Mutating a minibinder against a high-potential iron-sulfur protein

Target, the Undibacterium high-potential iron-sulfur protein (possibly one domain of it): MSLNRRTFVIRSVAGVAALTTCGFAIADDPQLLESDASAVEHGYKLDPSKVDKKKFPKYEAGQICGTCQLYEEKSKDMGGCALFPGKLVHVKAWCDAWG

Starting minibinder, 94 residues: SEPIPIEQLEKVLERLEAILEKIDEMEKEMKSSNGNNGEVRKKLENIRDSAEKLLKIVRKWLKKAQEDEEMRKLLKKIQGMVEIIIKKIEKILG

In silico complex, binder last:
Amino acid sequence: MSLNRRTFVIRSVAGVAALTTCGFAIADDPQLLESDASAVEHGYKLDPSKVDKKKFPKYEAGQICGTCQLYEEKSKDMGGCALFPGKLVHVKAWCDAWG
Amino acid sequence: SEPIPIEQLEKVLERLEAILEKIDEMEKEMKSSNGNNGEVRKKLENIRDSAEKLLKIVRKWLKKAQEDEEMRKLLKKIQGMVEIIIKKIEKILG
Repeated sequence: MSLNRRTFVIRSVAGVAALTTCGFAIADDPQLLESDASAVEHGYKLDPSKVDKKKFPKYEAGQICGTCQLYEEKSKDMGGCALFPGKLVHVKAWCDAWG
Repeated sequence: SEPIPIEQLEKVLERLEAILEKIDEMEKEMKSSNGNNGEVRKKLENIRDSAEKLLKIVRKWLKKAQEDEEMRKLLKKIQGMVEIIIKKIEKILG
């Protein structure tokens, strides 16, 4: 009886059982990559100084995701963006939809 | 392509509602200064440009979601709210 209970607890902890596993609950959204098609289309850069101003003449120093109305902070360095639902953007990054 | 979870679209809608409230506050500030507030005017122009780009993407999402009535209903609500934001800013800026 006690062996079965101990085995159940070990399995639940070790196997990341549905009850104790919050894998999907603790899984963060993926980061938007500069190479992602949507990121390329909108000129998303982790370092705004690398923005191609000929392609994106809107860019001005000081524009970052962290000051954009589409941005929602999630952590110190990362947040959600309404332009890229389901992706995390860096707070100091930039894209052409900045506003 | 890109399946967008309903909860992520609901977050977009909440963000848009917050933006509308900020635009209402900026409208009051513009009226209080008789339009003599270049910083607020520039902020509104930036939000309009941002909303115009989001509108183009929402339209693409609607084209991809033709068989999902629940998602289409939410996307149409998002589209309508983005259009309201743009029109409101255009009215404020004259």

The site is mostly loops, where target Leu70, Ala82, Leu83, Pro85 and Ala97 offer nonpolar surface alongside polar and charged groups. The binder's first helix runs from target Pro85 to Gln69. Its second helix shares that surface and also reaches target Glu41, His42, Lys58 and Asp96 through Gly99. All structures and changes in binding here are computed, with none measured. Each round mutates the parent sequence, meaning the best design so far.

Round 1 makes E14R, which is predicted to improve binding. Neither glutamate nor arginine at this first-helix position has a lasting contact with the target, so the contacts do not explain the gain. Arg14 joins the parent sequence.

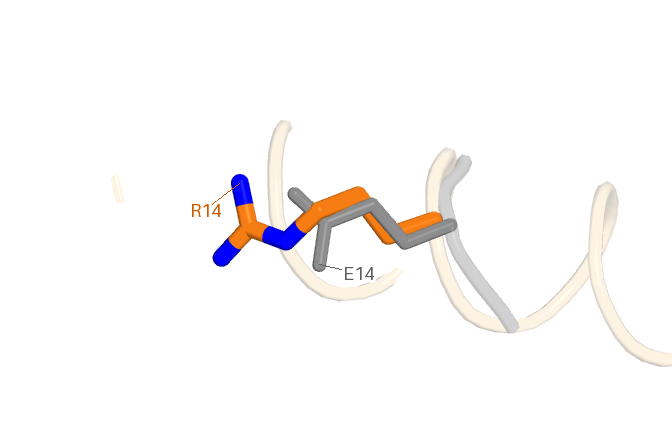
E14R, with no target residue near enough to draw; close-ups show old side chains gray, new ones orange and target residues blue. Dashes in these pictures mark polar contacts in a single prediction; some don't hold up in repeat predictions, and the text doesn't count them.

Round 2 combines Q8F, I19V and L54S, and predicted affinity falls sharply. In the parent, Gln8 hydrogen-bonds to target Asp29 and Gly86, Ile19 rests against target Gln69, and Leu54 covers target Ala82 and Leu83. The variant cannot be placed reliably. Losing both polar bonds and nonpolar bulk could be responsible.

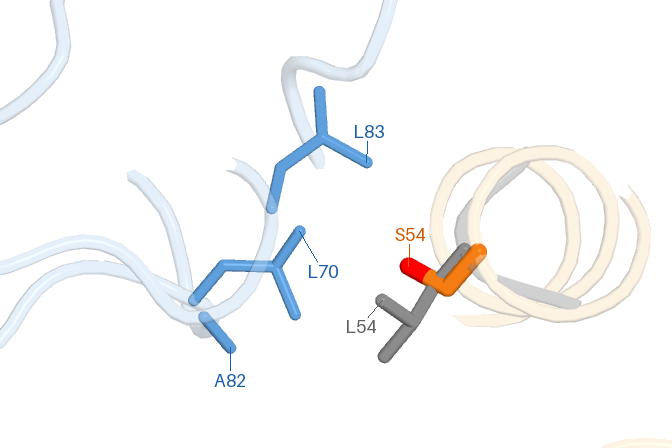
L54S overlaid on the parent pose, with target Leu70, Ala82 and Leu83.

Round 3, with R15M, K22S and S50V, ranks far lower. Binder Arg15 and Ser50 normally hydrogen-bond to the target backbone at Gln69 and Ala97 respectively, while binder Lys22 grazes that glutamine. Methionine and valine side chains cannot donate those bonds, but with no dependable model of the complex the cause stays open.

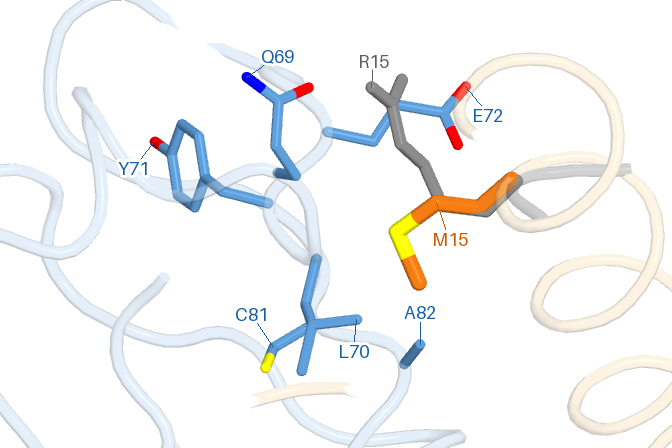
R15M overlaid on the parent pose, with target Gln69, Leu70 and Glu72.

Round 4 tries I19T, a much poorer predicted binder. This first-helix position still lies against target Gln69. Threonine is smaller and more polar than isoleucine, so it may cover the glutamine less well or weaken the binder's own packing.

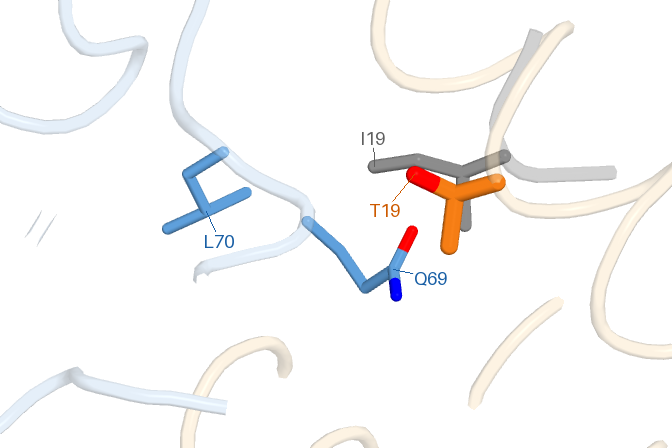
I19T beside target Gln69 and Leu70.

In round 5, S50T is expected to hurt greatly. On the second helix, threonine keeps serine's bond to the backbone of target Ala97, adds one to Gly99, and meets target Leu70 and Ala97. These added contacts do not account for the loss. Possibly the branched side chain fits the space, or the helix, poorly.

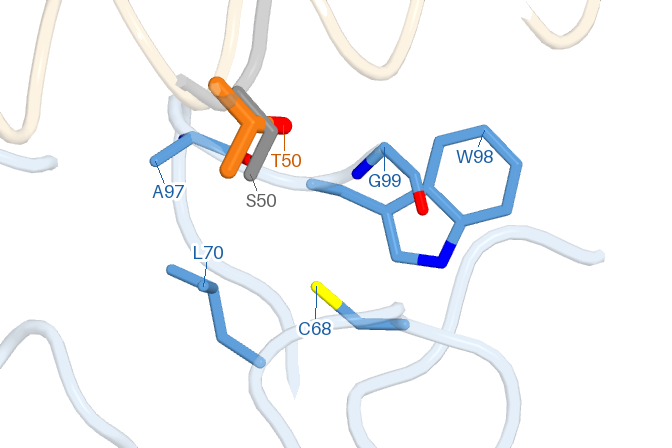
S50T among target Leu70, Ala97 and Gly99.

Round 6 makes P3Y and leaves predicted binding about unchanged. This binder loop position forms no persistent target contact with either side chain. The parent sequence still carries only E14R.

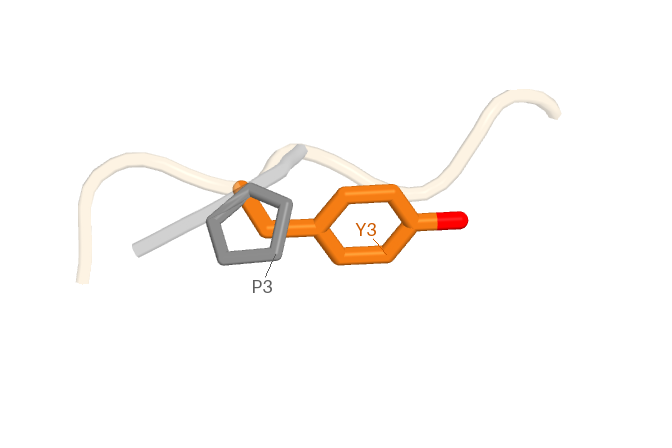
P3Y, with no target residue close enough to show.

With Q8Y in round 7, predicted affinity falls steeply. Tyrosine stays against target Pro85 but trades glutamine's hydrogen bonds to target Asp29 and the Gly86 backbone for one to the Cys81 backbone. The slim amide, able to both donate and accept, appears to suit these loops better than a ring.

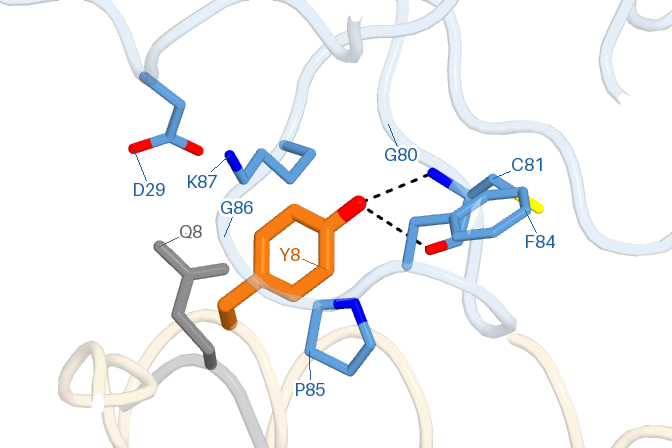
Q8Y near target Asp29, Cys81, Pro85 and Gly86.

Round 8 brings R15H, I47L and L54M, and ranks lower. His15 touches target Leu70 and Glu72 without arginine's backbone bond, while Leu47 keeps target Gln69 and Met54 keeps target Ala82 and Leu83. Elsewhere, binder Ile19 leaves target Gln69, and binder Lys43 and Ser50 gain hydrogen bonds. No single mutation can be blamed for this rearrangement.

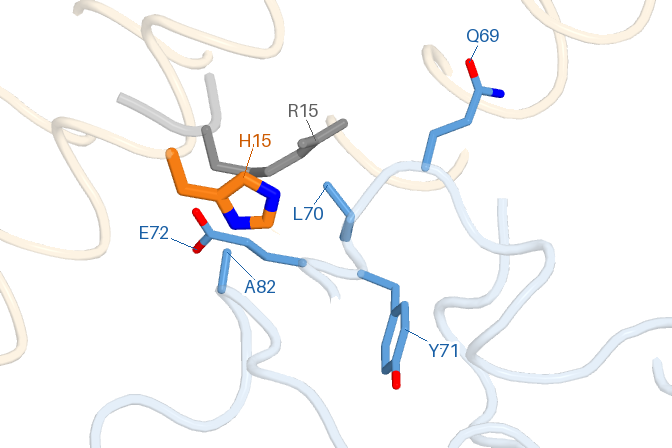
R15H with target Gln69, Leu70 and Glu72.

Round 9 groups L54F, K60Y and W61V, which are predicted to impair binding severely. These second-helix mutations enlarge the residue over target Ala82 and Leu83, remove the charge paired with target Glu41, and take away the ring against target Pro85. Any of them could matter, as no trustworthy bound arrangement emerges.

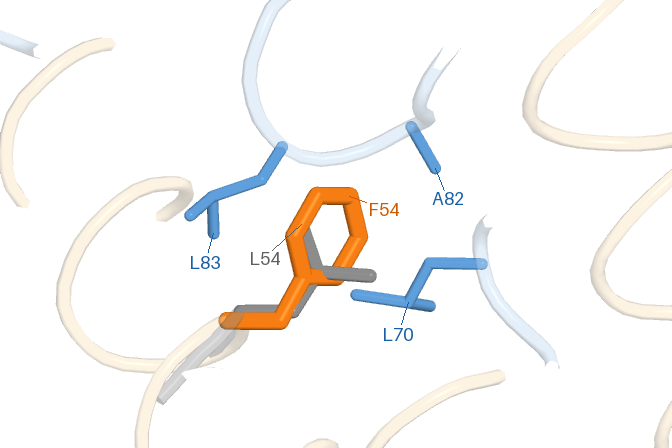
L54F overlaid on the parent pose, with target Leu70, Ala82 and Leu83.

Round 10 tests V12A, L54E and I57V, giving a far poorer predicted binder. The parent's three side chains together cover target Ala82, Leu83 and His42. The variant's placement is uncertain, but shrinking two of them and putting a carboxylate on nonpolar surface is plausibly costly.

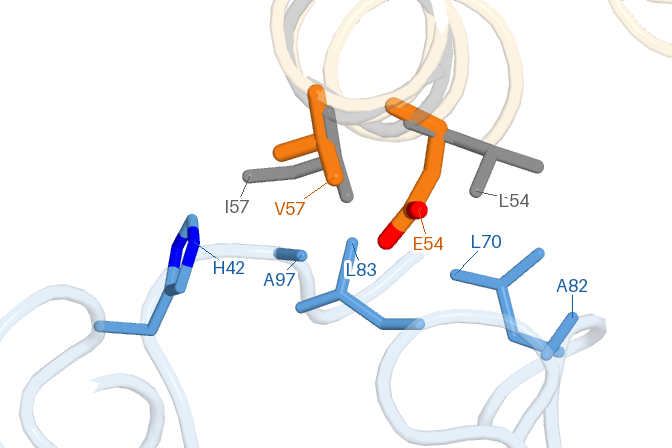
L54E and I57V overlaid on the parent pose, with target His42, Ala82 and Leu83.

R15Y, in round 11, ranks far lower. Arginine lies along target Leu70 and reaches the Gln69 backbone, whereas the tyrosine variant finds no convincing fit. A broad, rigid ring may be hard to accommodate here.

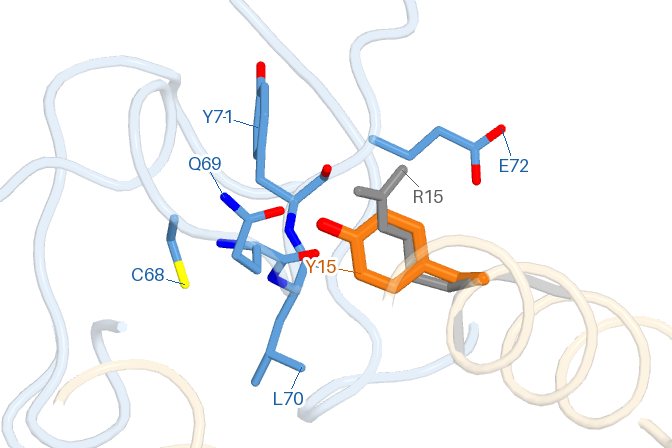
R15Y overlaid on the parent pose, with target Gln69, Leu70 and Tyr71.

Round 12 makes I47V, K53R and L54F, and is expected to hurt badly. In the parent, Ile47 meets target Gln69, and Lys53 lies over target Asp96 and Ala97, near the like charge of target Lys58. Arginine retains that charge, and phenylalanine may crowd target Ala82 and Leu83, though the modelled complex is too uncertain to tell.

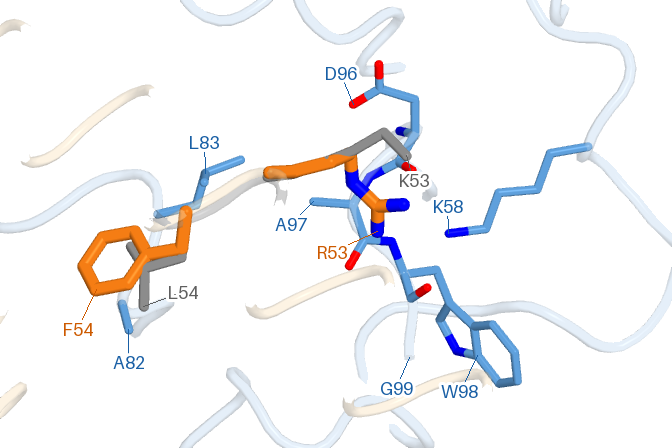
K53R and L54F overlaid on the parent pose, with target Lys58, Leu83 and Asp96.

Round 13 introduces N46F, and predicted affinity falls a long way. The second-helix asparagine sits against target Trp98 and Gly99, at the end of the target chain. Phenylalanine yields no reliable docking, perhaps because it is too bulky for that spot.

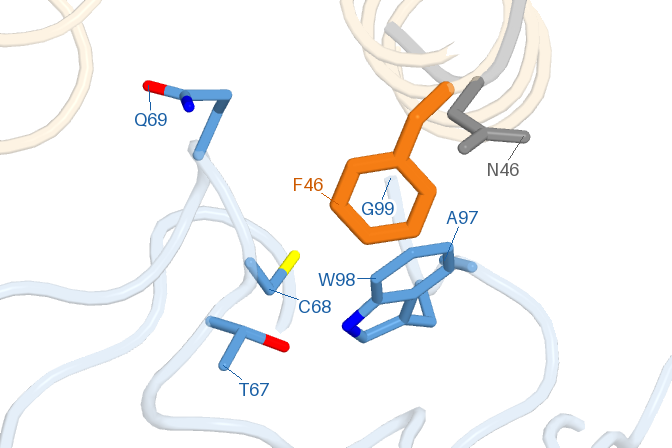
N46F overlaid on the parent pose, with target Gln69, Trp98 and Gly99.

Round 14 combines N46L, D49V and S50G, and ranks much lower. Leu46 keeps target Trp98 but loses Gly99, Val49 gives up the salt bridge to target Lys58, and Gly50 has no hydroxyl for the backbone of target Ala97. Binder Lys53 gains a salt bridge to target Asp96, which apparently does not compensate.

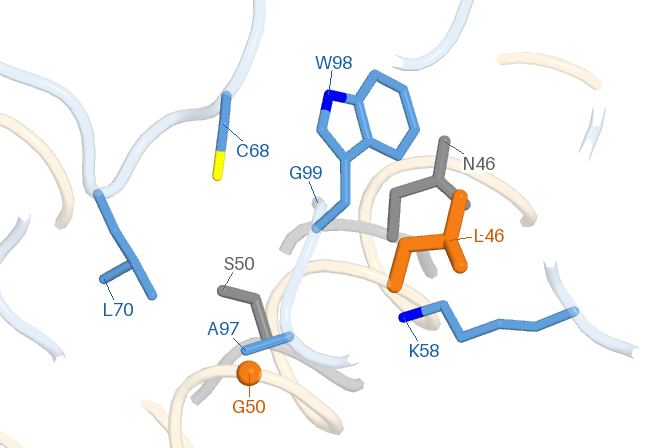
S50G and N46L with target Leu70, Ala97, Trp98 and Gly99.

In round 15, R15L, E39R and K63E are predicted to impair binding strongly. Leu15 still touches target Leu70 but lacks the bond to the Gln69 backbone, and binder Gln8 loses its bond to target Gly86. Binder positions 39 and 63 have no steady partner before or after, although their charge reversals could act indirectly.

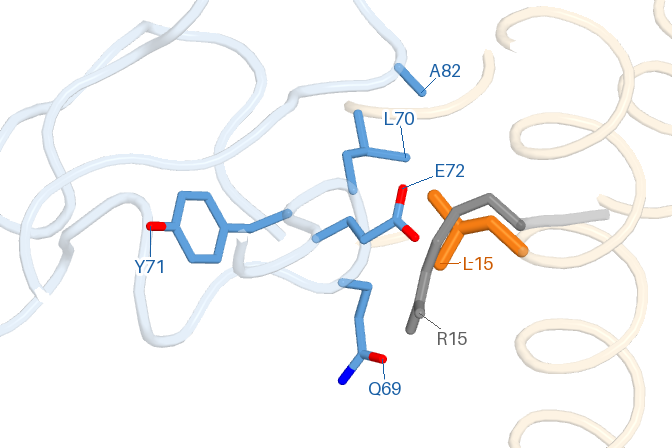
R15L with target Gln69, Leu70 and Glu72.

Round 16 makes P3Y, R15I and K53I, and predicted affinity rises. Ile15 gives up arginine's backbone bond but spreads its contact from target Leu70 to Glu72 and Ala82. Ile53 stays on target Asp96 and Ala97 without placing a positive charge near target Lys58. Tyr3 remains off the interface and was neutral alone, so broader packing, less repulsion or both probably explain the gain. All three mutations enter the parent sequence.

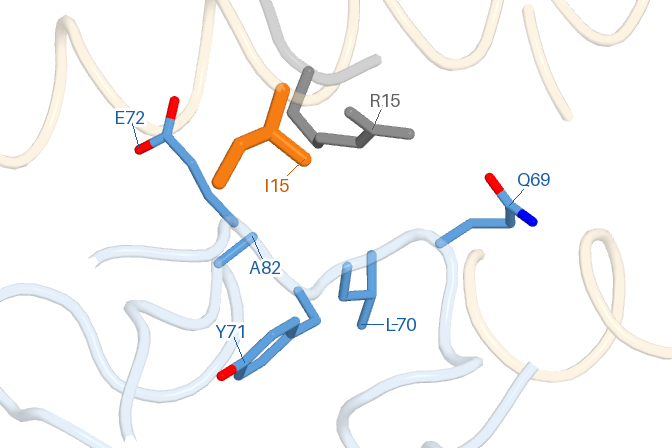
R15I with target Leu70, Glu72 and Ala82.

Round 17 applies Q8Y, I19T and K31R to this parent and gives a much poorer predicted binder. Tyr8 bonds to the backbone of target Cys81 and Ala82 in place of Asp29 and Gly86, and Thr19 only brushes target Gln69. Binder position 31 stays out of contact. Binder Ile15 loses target Glu72, and both it and binder Leu54 lose target Ala82, suggesting that the disturbance spreads.

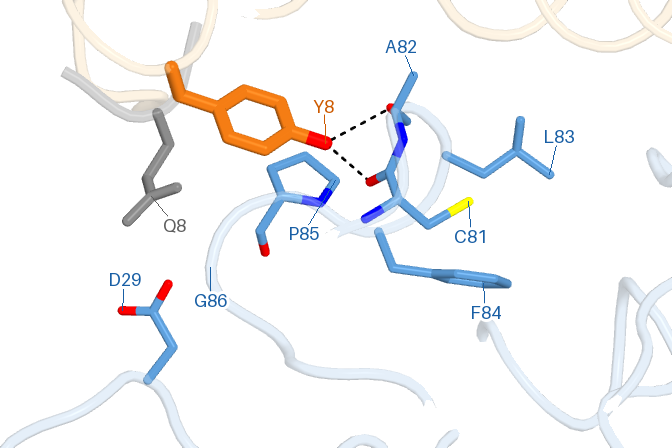
Q8Y with target Asp29, Cys81, Ala82 and Pro85.

The best design overall comes from round 16. It carries P3Y, E14R, R15I and K53I, ranks higher than the start, and has a confidently predicted interface.

Final sequence: SEYIPIEQLEKVLRILEAILEKIDEMEKEMKSSNGNNGEVRKKLENIRDSAEILLKIVRKWLKKAQEDEEMRKLLKKIQGMVEIIIKKIEKILG

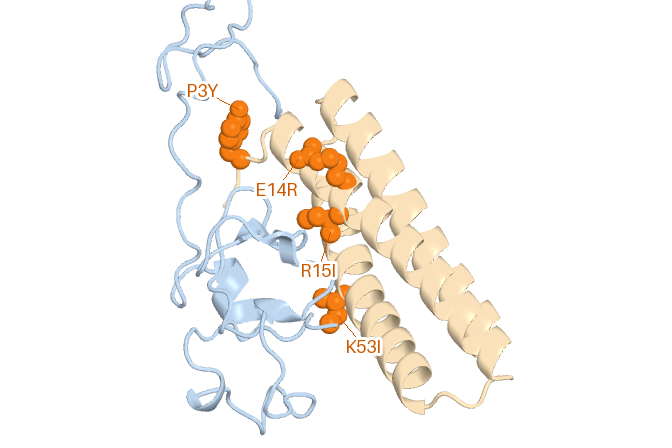
The final complex, with the target pale blue, the binder pale orange and side chains that differ from the start as orange spheres.

The predictions favor a binder with an aliphatic center: Val12, Ile15, Leu54 and Ile57 over target Leu70, Ala82 and Leu83, Ile19 and Ile47 against target Gln69, and Ile53 over target Asp96 and Ala97. The isoleucines at binder positions 15 and 53 are supported only together, in a variant that also carries Tyr3.

Around that center they favor modest, neutral polar side chains: Gln8 for target Asp29 and Gly86, Asn46 for target Trp98 and Gly99, and Ser50 for the backbone of target Ala97. At the rim, binder Lys11 and Lys60 pair with target Asp29 and Glu41, and binder Trp61 rests on target Pro85, though none of these is tested alone. Binder Arg14 is preferred over glutamate without a visible contact.

The clearest things to avoid are tyrosine at binder position 8 or 15, phenylalanine at 46, and threonine at 19 or 50. Every variant replacing binder Leu54 also ranks lower, always alongside other mutations. On this target, the predictions seem to reward the size and shape of a side chain more than added bulk or extra hydrogen bonds.